Designing a minibinder against DNA polymerase III subunit chi

The target was the chi subunit of DNA polymerase III from a BD1-7 clade bacterium, possibly represented here by a single domain. Its binding site combined helices and loops, with a patch of aromatic side chains flanked by charged residues and an aspartate-rich loop. Every structure and binding effect described here was predicted by computation, not measured.

The target sequence was: MTKVDFYLVPETDLTGRYQFACKLVQKTFRLGHRIYIHCPDEPSARQLDEVLWRFQTQAFLPHQLMDGNTAGNAGDSDANDDICIGWQSPPQDHHDLLINLTDRIEPFFSRFQRVSEVLNSDEQVLALGRENFKAYRHKNYPLNWHDMRR

The starting binder, 94 residues long, was: SLIEMYKAQLKELRYHLDLILKKLAKLKRQLEKLGDYGAAGKTQGMMEKVKRVLANAEPVEETVRAWENMVVEAKAFIKAASELVRELNRRAAQ

Backbone model:
């Protein structure tokens, strides 16, 4: 059964949310997990992609931005990177960790072993995050709340 | 000790340079399949540069600096090559 973790970071802007997502990716990638980061739209996914490239200067996190274009000859012999960023459907080979940077619970969340809901301290983000927490709790998913503020 | 600190840094940098080599190899194969043999050749050249940097026997401190610089340079190359692969895939799908 999917295990759900909420992380509340102290910052009120998107940068704080994205920086925490990068830290979580780094930790879980080193544990051998395949990660899908779900963004609300293409501009957000491209912004996160830039943040991940710059996350640590002397560190490399191999990752792939999903944009829906696939050459027919490339798919079978080249698996997706273990770290994928997208705004649509997750790659079919990623089932370990979903990092959700949207304000909604996507229908595909339950195909993952773990879901990380990353919230910042913006009032609207937090309010929608609390509604999603209640939705998971109502459905009896294993659920934890991690207050990362100070 | 200072030497053990540098050795730990080299172990970490080796981990990243090995990931870089793996990604470069994947990008080279993708470029070959897409028919961009010029870009595939440049990618092979970057792989050879990474391998040469890893092979050099230098004092530990100088080796740390060389490997740090190689990570930065290879990441910039990989970012540009990844963007090219995405664009070529987009064209091929039309």
């Amino acid at each position: 059964m999917t295990k759900v973790d909420f992380y509340l970071v102290p910052e009120t802007d998107l940068t704080g949310r994205y920086q925490f997502a990068c830290k979580l990716v780094q930790k879980t990638f080193r544990l051998g997990h395949r990660i899908y980061i779900h963004c609300p739209d293409e501009p957000s996914a491209r912004q996160l992609d830039e943040v991940l490239w710059r996350f640590q200067t002397q560190a490399f996190l191999p990752h792939q931005l999903m944009d829906g274009n696939t050459a027919g000859n490339a798919g079978d012999s080249d698996a997706n990177d273990d770290i994928c960023i997208g705004w649509q459907s997750p790659p079919q080979d990623h089932h370990d960790l979903l990092i959700n940077l949207t304000d909604r619970i996507e229908p595909f969340f339950s195909r993952f072993q773990r879901v990380s809901e990353v919230l910042n301290s913006d009032e609207q983000v937090l309010a929608l995050g609390r509604e999603n927490f209640k939705a998971y709790r109502h459905k009896n998913y294993p659920l934890n709340w991690h207050d990362m503020r100070r | 000790s200072l030497i053990e600190m540098y050795k730990a840094q080299l172990k970490e940098l080796r981990y990243h340079l090995d990931l870089i080599l793996k990604k470069l190899a994947k990008l080279k194969r993708q470029l070959e399949k897409l028919g961009d043999y010029g870009a595939a050749g440049k990618t092979q050249g970057m792989m050879e540069k990474v391998k040469r940097v890893l092979a050099n026997a230098e004092p530990v401190e100088e080796t740390v600096r060389a490997w740090e610089n190689m990570v930065v340079e290879a990441k910039a190359f990989i970012k540009a090559a990844s963007e090219l692969v995405r664009e070529l895939n987009r064209r091929a799908a039309q």

The binder met the target with its first and third helices. On helix 1, Glu12 and Tyr15 engaged target Arg30, while His16, Leu19, Ile20 and Lys23 gathered around target Phe60. Binder Lys23, Lys26, Arg29 and Lys33 formed salt bridges with Asp78 or Asp81 in the target's acidic loop. On helix 3, Lys75, Ile78 and Lys79 together covered target Trp53 and Phe60. This binder served as the first lead, and each design was made from, and compared with, the current lead.

With p.Leu19Val + p.Lys26Leu + p.Arg29Lys + p.Ile78Leu, the first design was expected to bind far less tightly. Its complex could not be modelled reliably, so only the old contacts offered clues. Binder Leu19 and Ile78 had rested on the aromatic patch, and Lys26 and Arg29 had paired with target Asp81 and Asp78. Poorer packing and a lost charge were plausible causes, but no single mutation could be blamed. The lead was unchanged.

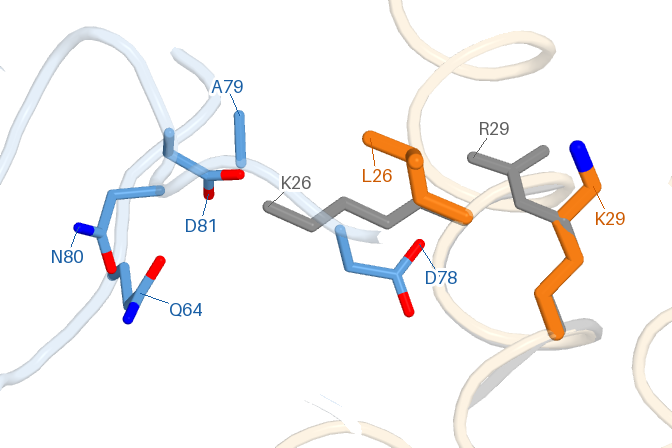
Binder p.Lys26Leu and p.Arg29Lys are laid onto the earlier pose, with old side chains gray, new ones orange, and target residues including Asp78, Ala79 and Asp81 blue. Here and below, any dashes link polar atoms that lie close in one sampled model; a bond that most other predictions lack is treated as absent in the text.

The p.His16Tyr + p.Glu32Lys + p.Lys33Arg + p.Asn89Arg substitutions were predicted to be roughly neutral for affinity and were not adopted. Binder Tyr16 preserved the packing against target Ala59 and Phe60, but exchanged histidine's hydrogen bond to the Phe60 backbone for one to target Arg30. Binder position 33 traded its salt bridge for a hydrogen bond to target Ser77, while positions 32 and 89 made little or no contact.

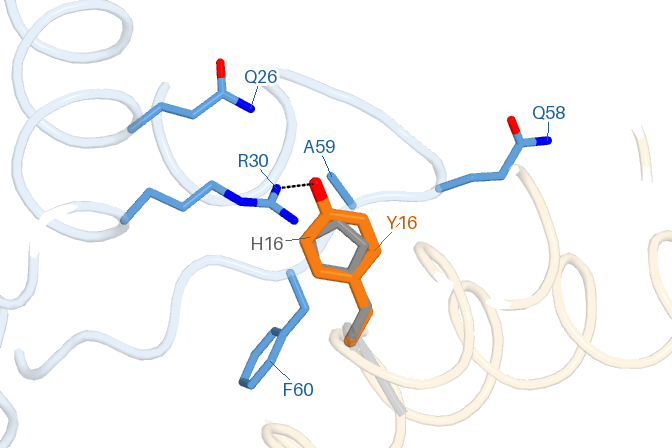
Binder p.His16Tyr is shown with target Arg30, Ala59 and Phe60.

Introducing p.Leu13Arg was predicted to lower binding, and the lead stood. On helix 1, Leu13 had only grazed target Gln58, whereas arginine hydrogen-bonded to it. Farther along the helix, however, binder Arg29 lost its salt bridge with target Asp78. The new bond may have been worth too little to offset this, since exposed polar groups already bond well to water.

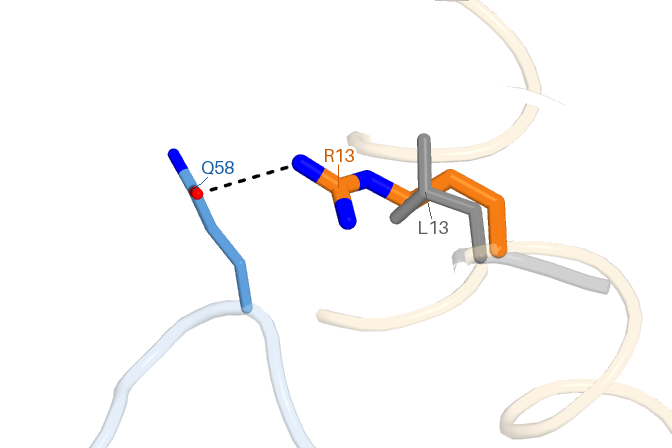
Binder p.Leu13Arg is shown with target Gln58.

When the binder underwent p.His16Arg + p.Leu19Met + p.Ile20Trp + p.Lys26Tyr, its complex was expected to form far less readily, and the design was dropped. No dependable binding geometry emerged. Three mutations altered helix 1 residues that had touched target Phe60, and the fourth removed a charge paired with target Asp81. Crowding at the aromatic patch and weaker attraction to the acidic loop could both have contributed.

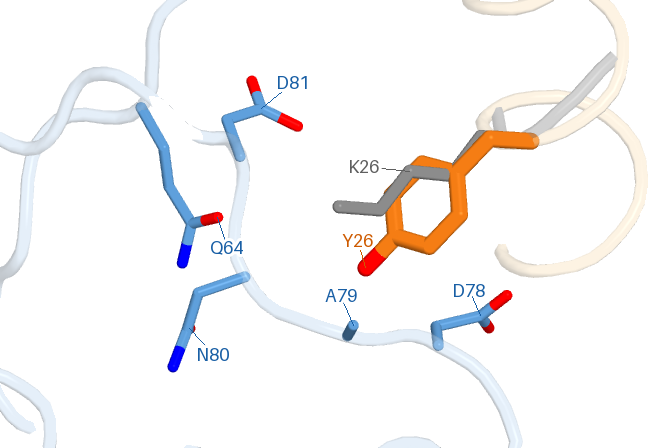
Binder p.Lys26Tyr is laid onto the earlier pose, with target Asp78, Ala79 and Asp81.

In the p.Lys33Arg mutant, predicted binding was essentially preserved, and the lead stayed. Arginine maintained the salt bridge from helix 1 to target Asp78 and also packed against that residue. Either positive side chain apparently suited this edge of the site.

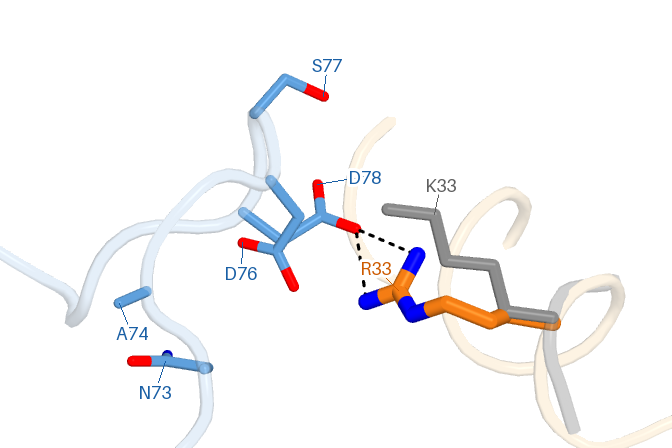
Binder p.Lys33Arg is shown with target Asp76, Ser77 and Asp78.

Computed against the current lead, p.His16Arg was negative for binding and was discarded. Binder His16 had packed against target Phe60 and hydrogen-bonded to its backbone. Arginine gave up both contacts, lying against target Gln58 and Ala59, bonding to the Gln58 backbone and bringing its charge near target Arg30. Because tyrosine had been tolerated in the second design without the Phe60 hydrogen bond, lost ring packing, perhaps compounded by repulsion, seemed the likelier cause.

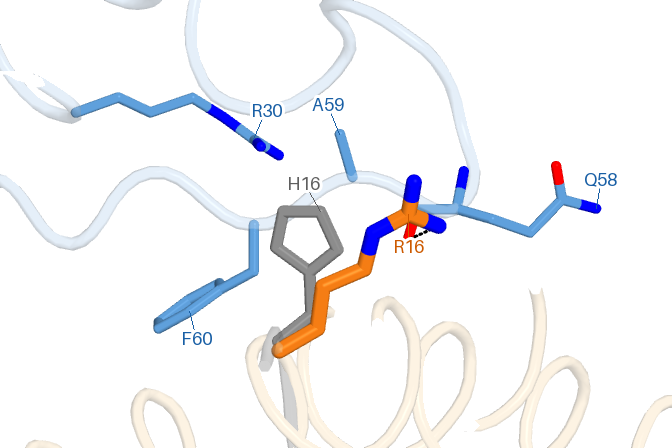
Binder p.His16Arg is shown with target Arg30, Gln58, Ala59 and Phe60.

With p.Glu12Lys, the binder was expected to bind much less tightly, so glutamate was retained. Binder Glu12 had formed a salt bridge with target Arg30, while lysine found no steady partner. A new bridge between binder Lys33 and target Asp76 did not compensate. This single charge reversal suggested that the pairing with Arg30 helped anchor helix 1.

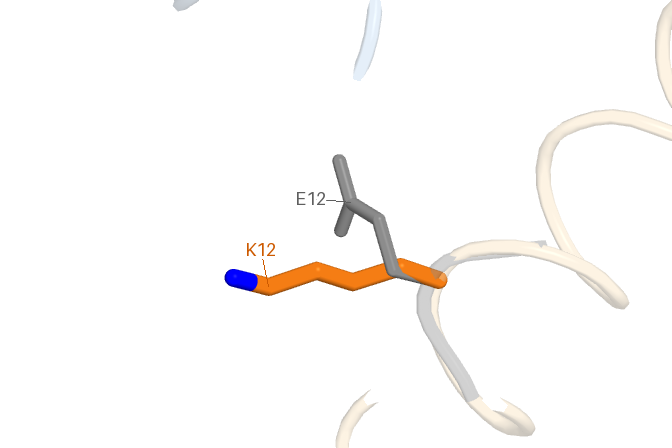
Binder p.Glu12Lys is shown with the old binder laid onto the new pose and no target residue close enough to draw.

The p.Glu32Lys + p.Lys33Arg + p.Gly38Lys + p.Asn89Arg substitutions enhanced predicted affinity, and this design became the current lead. The contacts did not explain the gain. Binder Arg33 kept the bridge to target Asp78, position 89 on helix 3 still only brushed the target, and positions 32 and 38 had no steady contact before or after. Added positive charge may have favored the acidic loop, or replacing Gly38 may have steadied helix 2. Three of these mutations had appeared in the second design, but alongside p.His16Tyr, so that comparison did not isolate p.Gly38Lys.

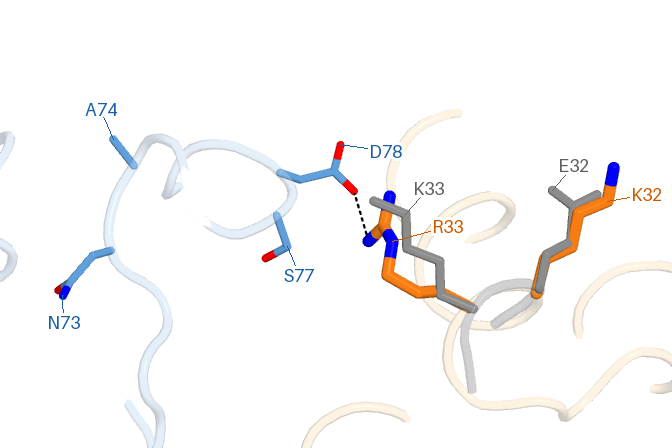
Binder p.Lys33Arg and p.Glu32Lys are shown with target Asn73, Ala74, Ser77 and Asp78.

Introducing p.Val60Asn was predicted to raise binding, and the mutation joined the previous four in the current lead. Binder position 60 lay in a loop, where neither residue made steady contact with the target, so the interface offered no explanation. Asparagine adopts turn conformations more easily than the branched valine, which made an indirect effect on the binder's fold conceivable.

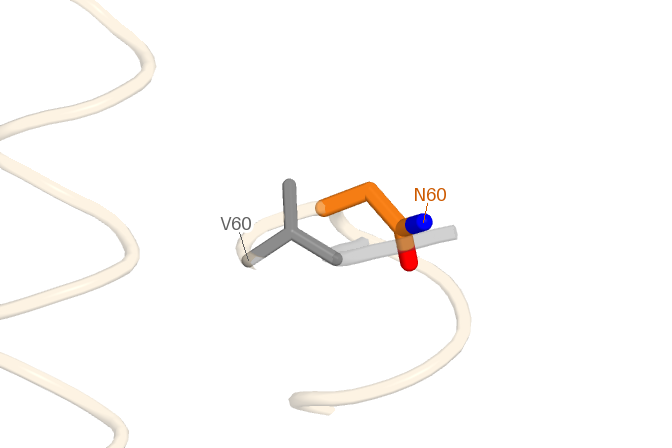
Binder p.Val60Asn is shown with no target residue close enough to draw.

When the binder underwent p.Leu13Phe + p.Leu19Tyr + p.Lys23Met + p.Arg86Lys, the complex was predicted to form less readily, and the design was set aside. Binder Phe13 gained packing against target Gln58, and Tyr19 kept leucine's partners. Binder Met23 lay against target Phe60 and Pro62 but could not reproduce lysine's salt bridge to Asp81. On helix 3, Lys86 had little of arginine's contact with target Leu65. These losses may have outweighed the added packing, although neither was tested alone.

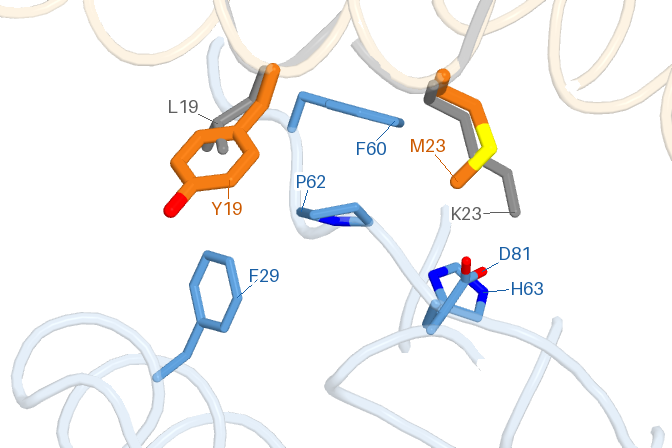
Binder p.Leu19Tyr and p.Lys23Met are shown with target Phe29, Phe60, Pro62 and Asp81.

In the p.Leu19Trp mutant, modelled binding remained about the same, and the lead kept leucine. Tryptophan rested on the same target residues, Phe29, Phe60 and Pro62, while binder Lys23 gained a hydrogen bond to the backbone of target His63. The patch seemed to accommodate a large ring without rewarding it, making bulk at position 19 a less likely reason for the preceding result.

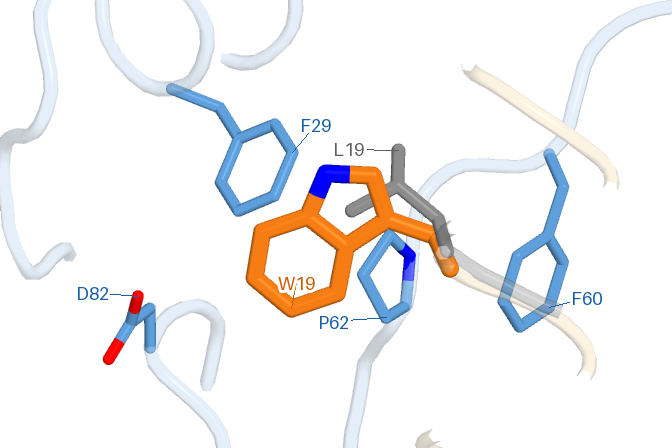
Binder p.Leu19Trp is shown with target Phe29, Phe60 and Pro62.

Computed against the current lead, p.Arg86Tyr was roughly flat for binding and was not taken forward. On helix 3, Arg86 had touched target Leu65 while sitting near the like charge of target Arg46. Tyrosine removed that opposition, packed against target Arg46, Leu65 and Asp67, and hydrogen-bonded to target Glu42. The contacts looked more favorable and did not explain why no gain followed.

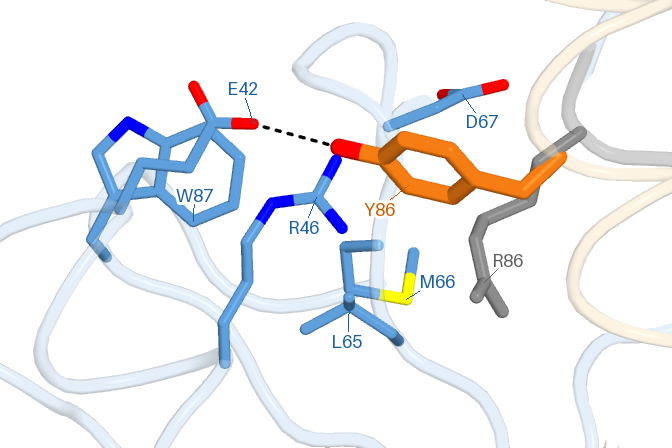
Binder p.Arg86Tyr is shown with target Glu42, Arg46, Leu65 and Asp67.

With p.Arg33Lys + p.Ala57Thr + p.Asn60Thr + p.Val71Ile, the binder was expected to bind about as tightly, leaving the lead in place. Binder position 33 exchanged its bridge to target Asp78 for a hydrogen bond to Ser77, and Ile71 on helix 3 met target Gln58 as valine had. Neither threonine in the binder's loop made steady contact. Asparagine thus seemed not to be uniquely required at position 60, and since threonine is branched like valine, polarity might have mattered more there than turn geometry.

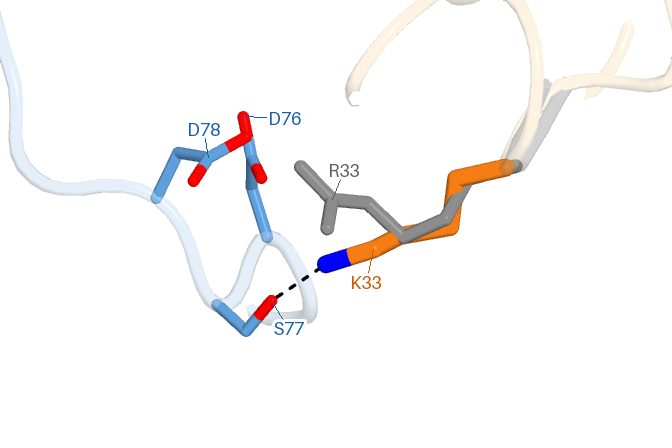
Binder p.Arg33Lys is shown with target Asp76, Ser77 and Asp78.

The p.Tyr15Arg substitution was about neutral for predicted affinity and was not kept. Like tyrosine, the new arginine on helix 1 packed against target Arg30, despite their matching charges. Elsewhere, binder Arg86 gained a hydrogen bond to the backbone of target Met66. Retained packing may have distinguished this design from p.His16Arg, since a positive charge near Arg30 was evidently not always costly.

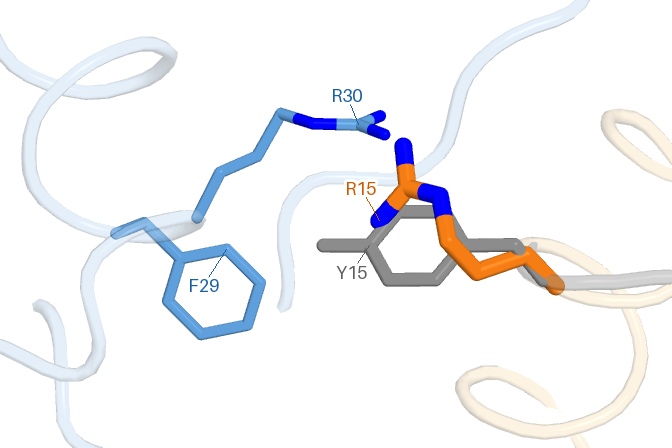
Binder p.Tyr15Arg is shown with target Phe29 and Arg30.

Introducing p.Arg89Asn was predicted to leave binding largely intact, and the lead retained arginine. Neither residue held a steady target contact from this part of helix 3, although binder Arg90 no longer sat near target Arg46. Because the mutation reversed one of the four adopted together, it suggested that the current lead depended little on Arg89.

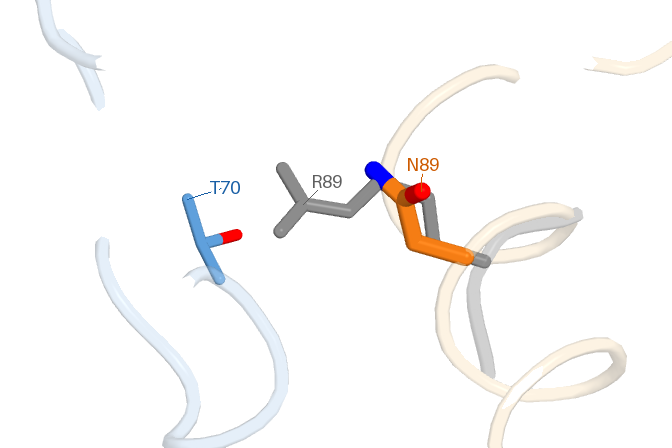
Binder p.Arg89Asn is shown with target Thr70.

When the binder underwent p.Arg33Lys + p.Gly45Ala + p.Val71Ile + p.Ala81Val, its complex was expected to form about as readily, and the lead was unchanged. Binder Lys33 only skimmed the acidic loop, losing arginine's salt bridge, and Ile71 stayed against target Gln58. Binder positions 45 and 81, on helices 2 and 3, remained without steady contact. Binder Glu83 was no longer near the like charge of target Glu50, so small effects may have cancelled.

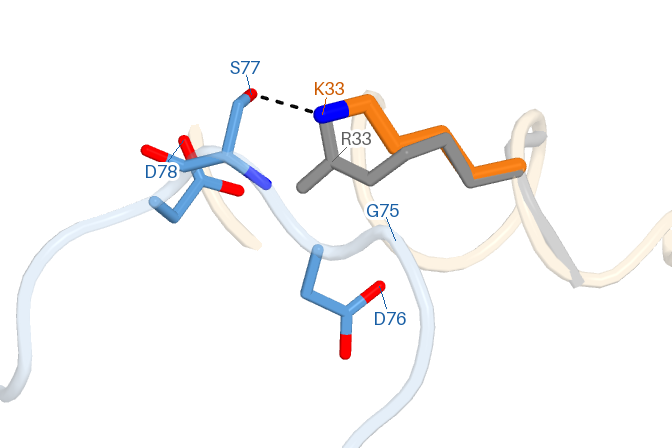
Binder p.Arg33Lys is shown with target Gly75, Asp76, Ser77 and Asp78.

In the p.Val71Ile mutant, computed binding was approximately preserved, and valine stayed in the lead. Both side chains packed against target Gln58. The extra carbon of isoleucine found no new partner, in agreement with the two combinations that had included it.

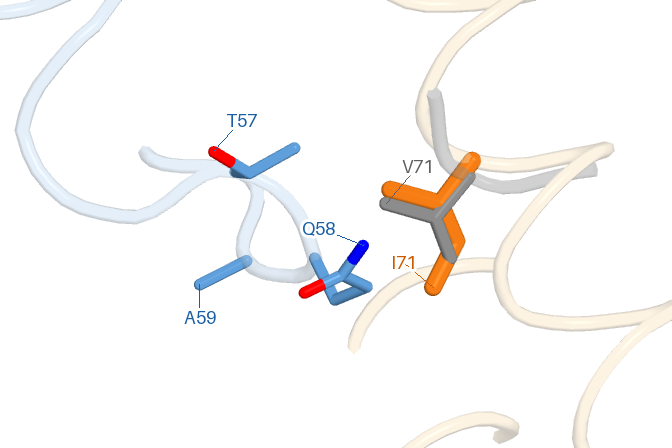
Binder p.Val71Ile is shown with target Thr57, Gln58 and Ala59.

Computed against the current lead, p.Glu68Lys was essentially flat for binding and was not adopted. This helix 3 position leaned on the uncharged target Gln58 with either side chain. Unlike the charge reversal at binder position 12, this one broke no salt bridge to the target, which probably explained the tolerance.

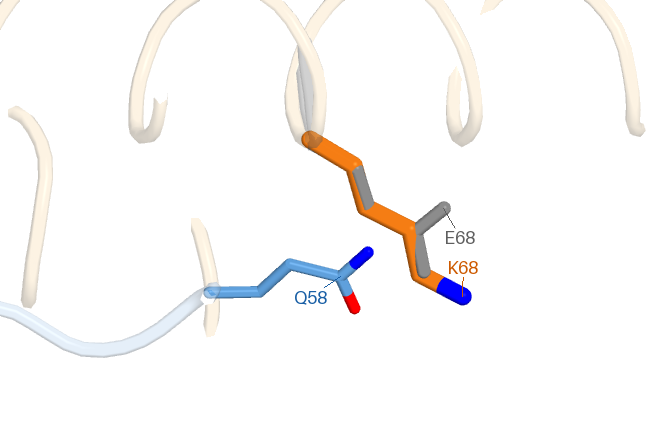
Binder p.Glu68Lys is shown with target Gln58.

The best design overall carried p.Glu32Lys + p.Lys33Arg + p.Gly38Lys + p.Val60Asn + p.Asn89Arg. It was predicted to bind far better than the starting binder, and its interface was modelled with confidence.

Its sequence was: SLIEMYKAQLKELRYHLDLILKKLAKLKRQLKRLGDYKAAGKTQGMMEKVKRVLANAEPNEETVRAWENMVVEAKAFIKAASELVRELRRRAAQ

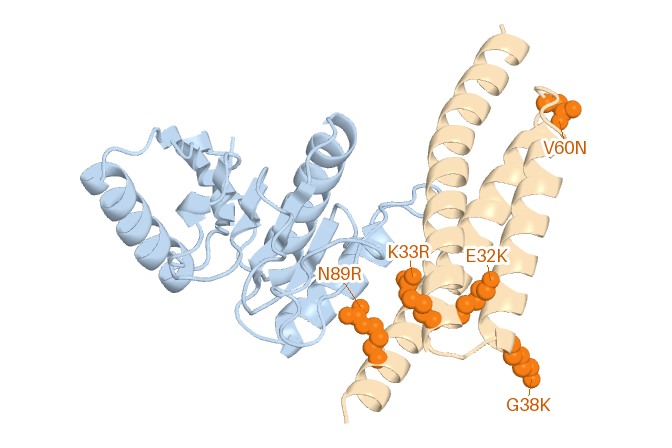
The whole final complex is shown with the target pale blue, the binder pale orange, and side chains that differ from the start as orange spheres.

Taken together, the predictions favored a binder that covered the target's aromatic patch and matched the charges beside it. At the center, this meant a ring at binder position 16 and hydrophobic side chains at 19, 20 and 78 against target Phe29, Trp53, Phe60 and Pro62, with leucine or tryptophan acceptable at 19. At the flanks, it meant glutamate at binder position 12 for target Arg30, and lysines at 23 and 26 for target Asp81, although those lysines were changed only in combinations. Binder Lys75 hydrogen-bonded to the target backbone, and Lys79 and Arg90 paired with target Glu50 and Asp67, but their importance was never tested.

Binder positions 15, 33, 68, 71, 86 and 89 tolerated the alternatives tried. The predicted gains came outside the central contacts, with a more positive set of peripheral residues and a polar residue at binder loop position 60. The predictions argued against reversing the charge at position 12, placing arginine at 13 or 16, and remodelling the hydrophobic center while removing a lysine that paired with the acidic loop.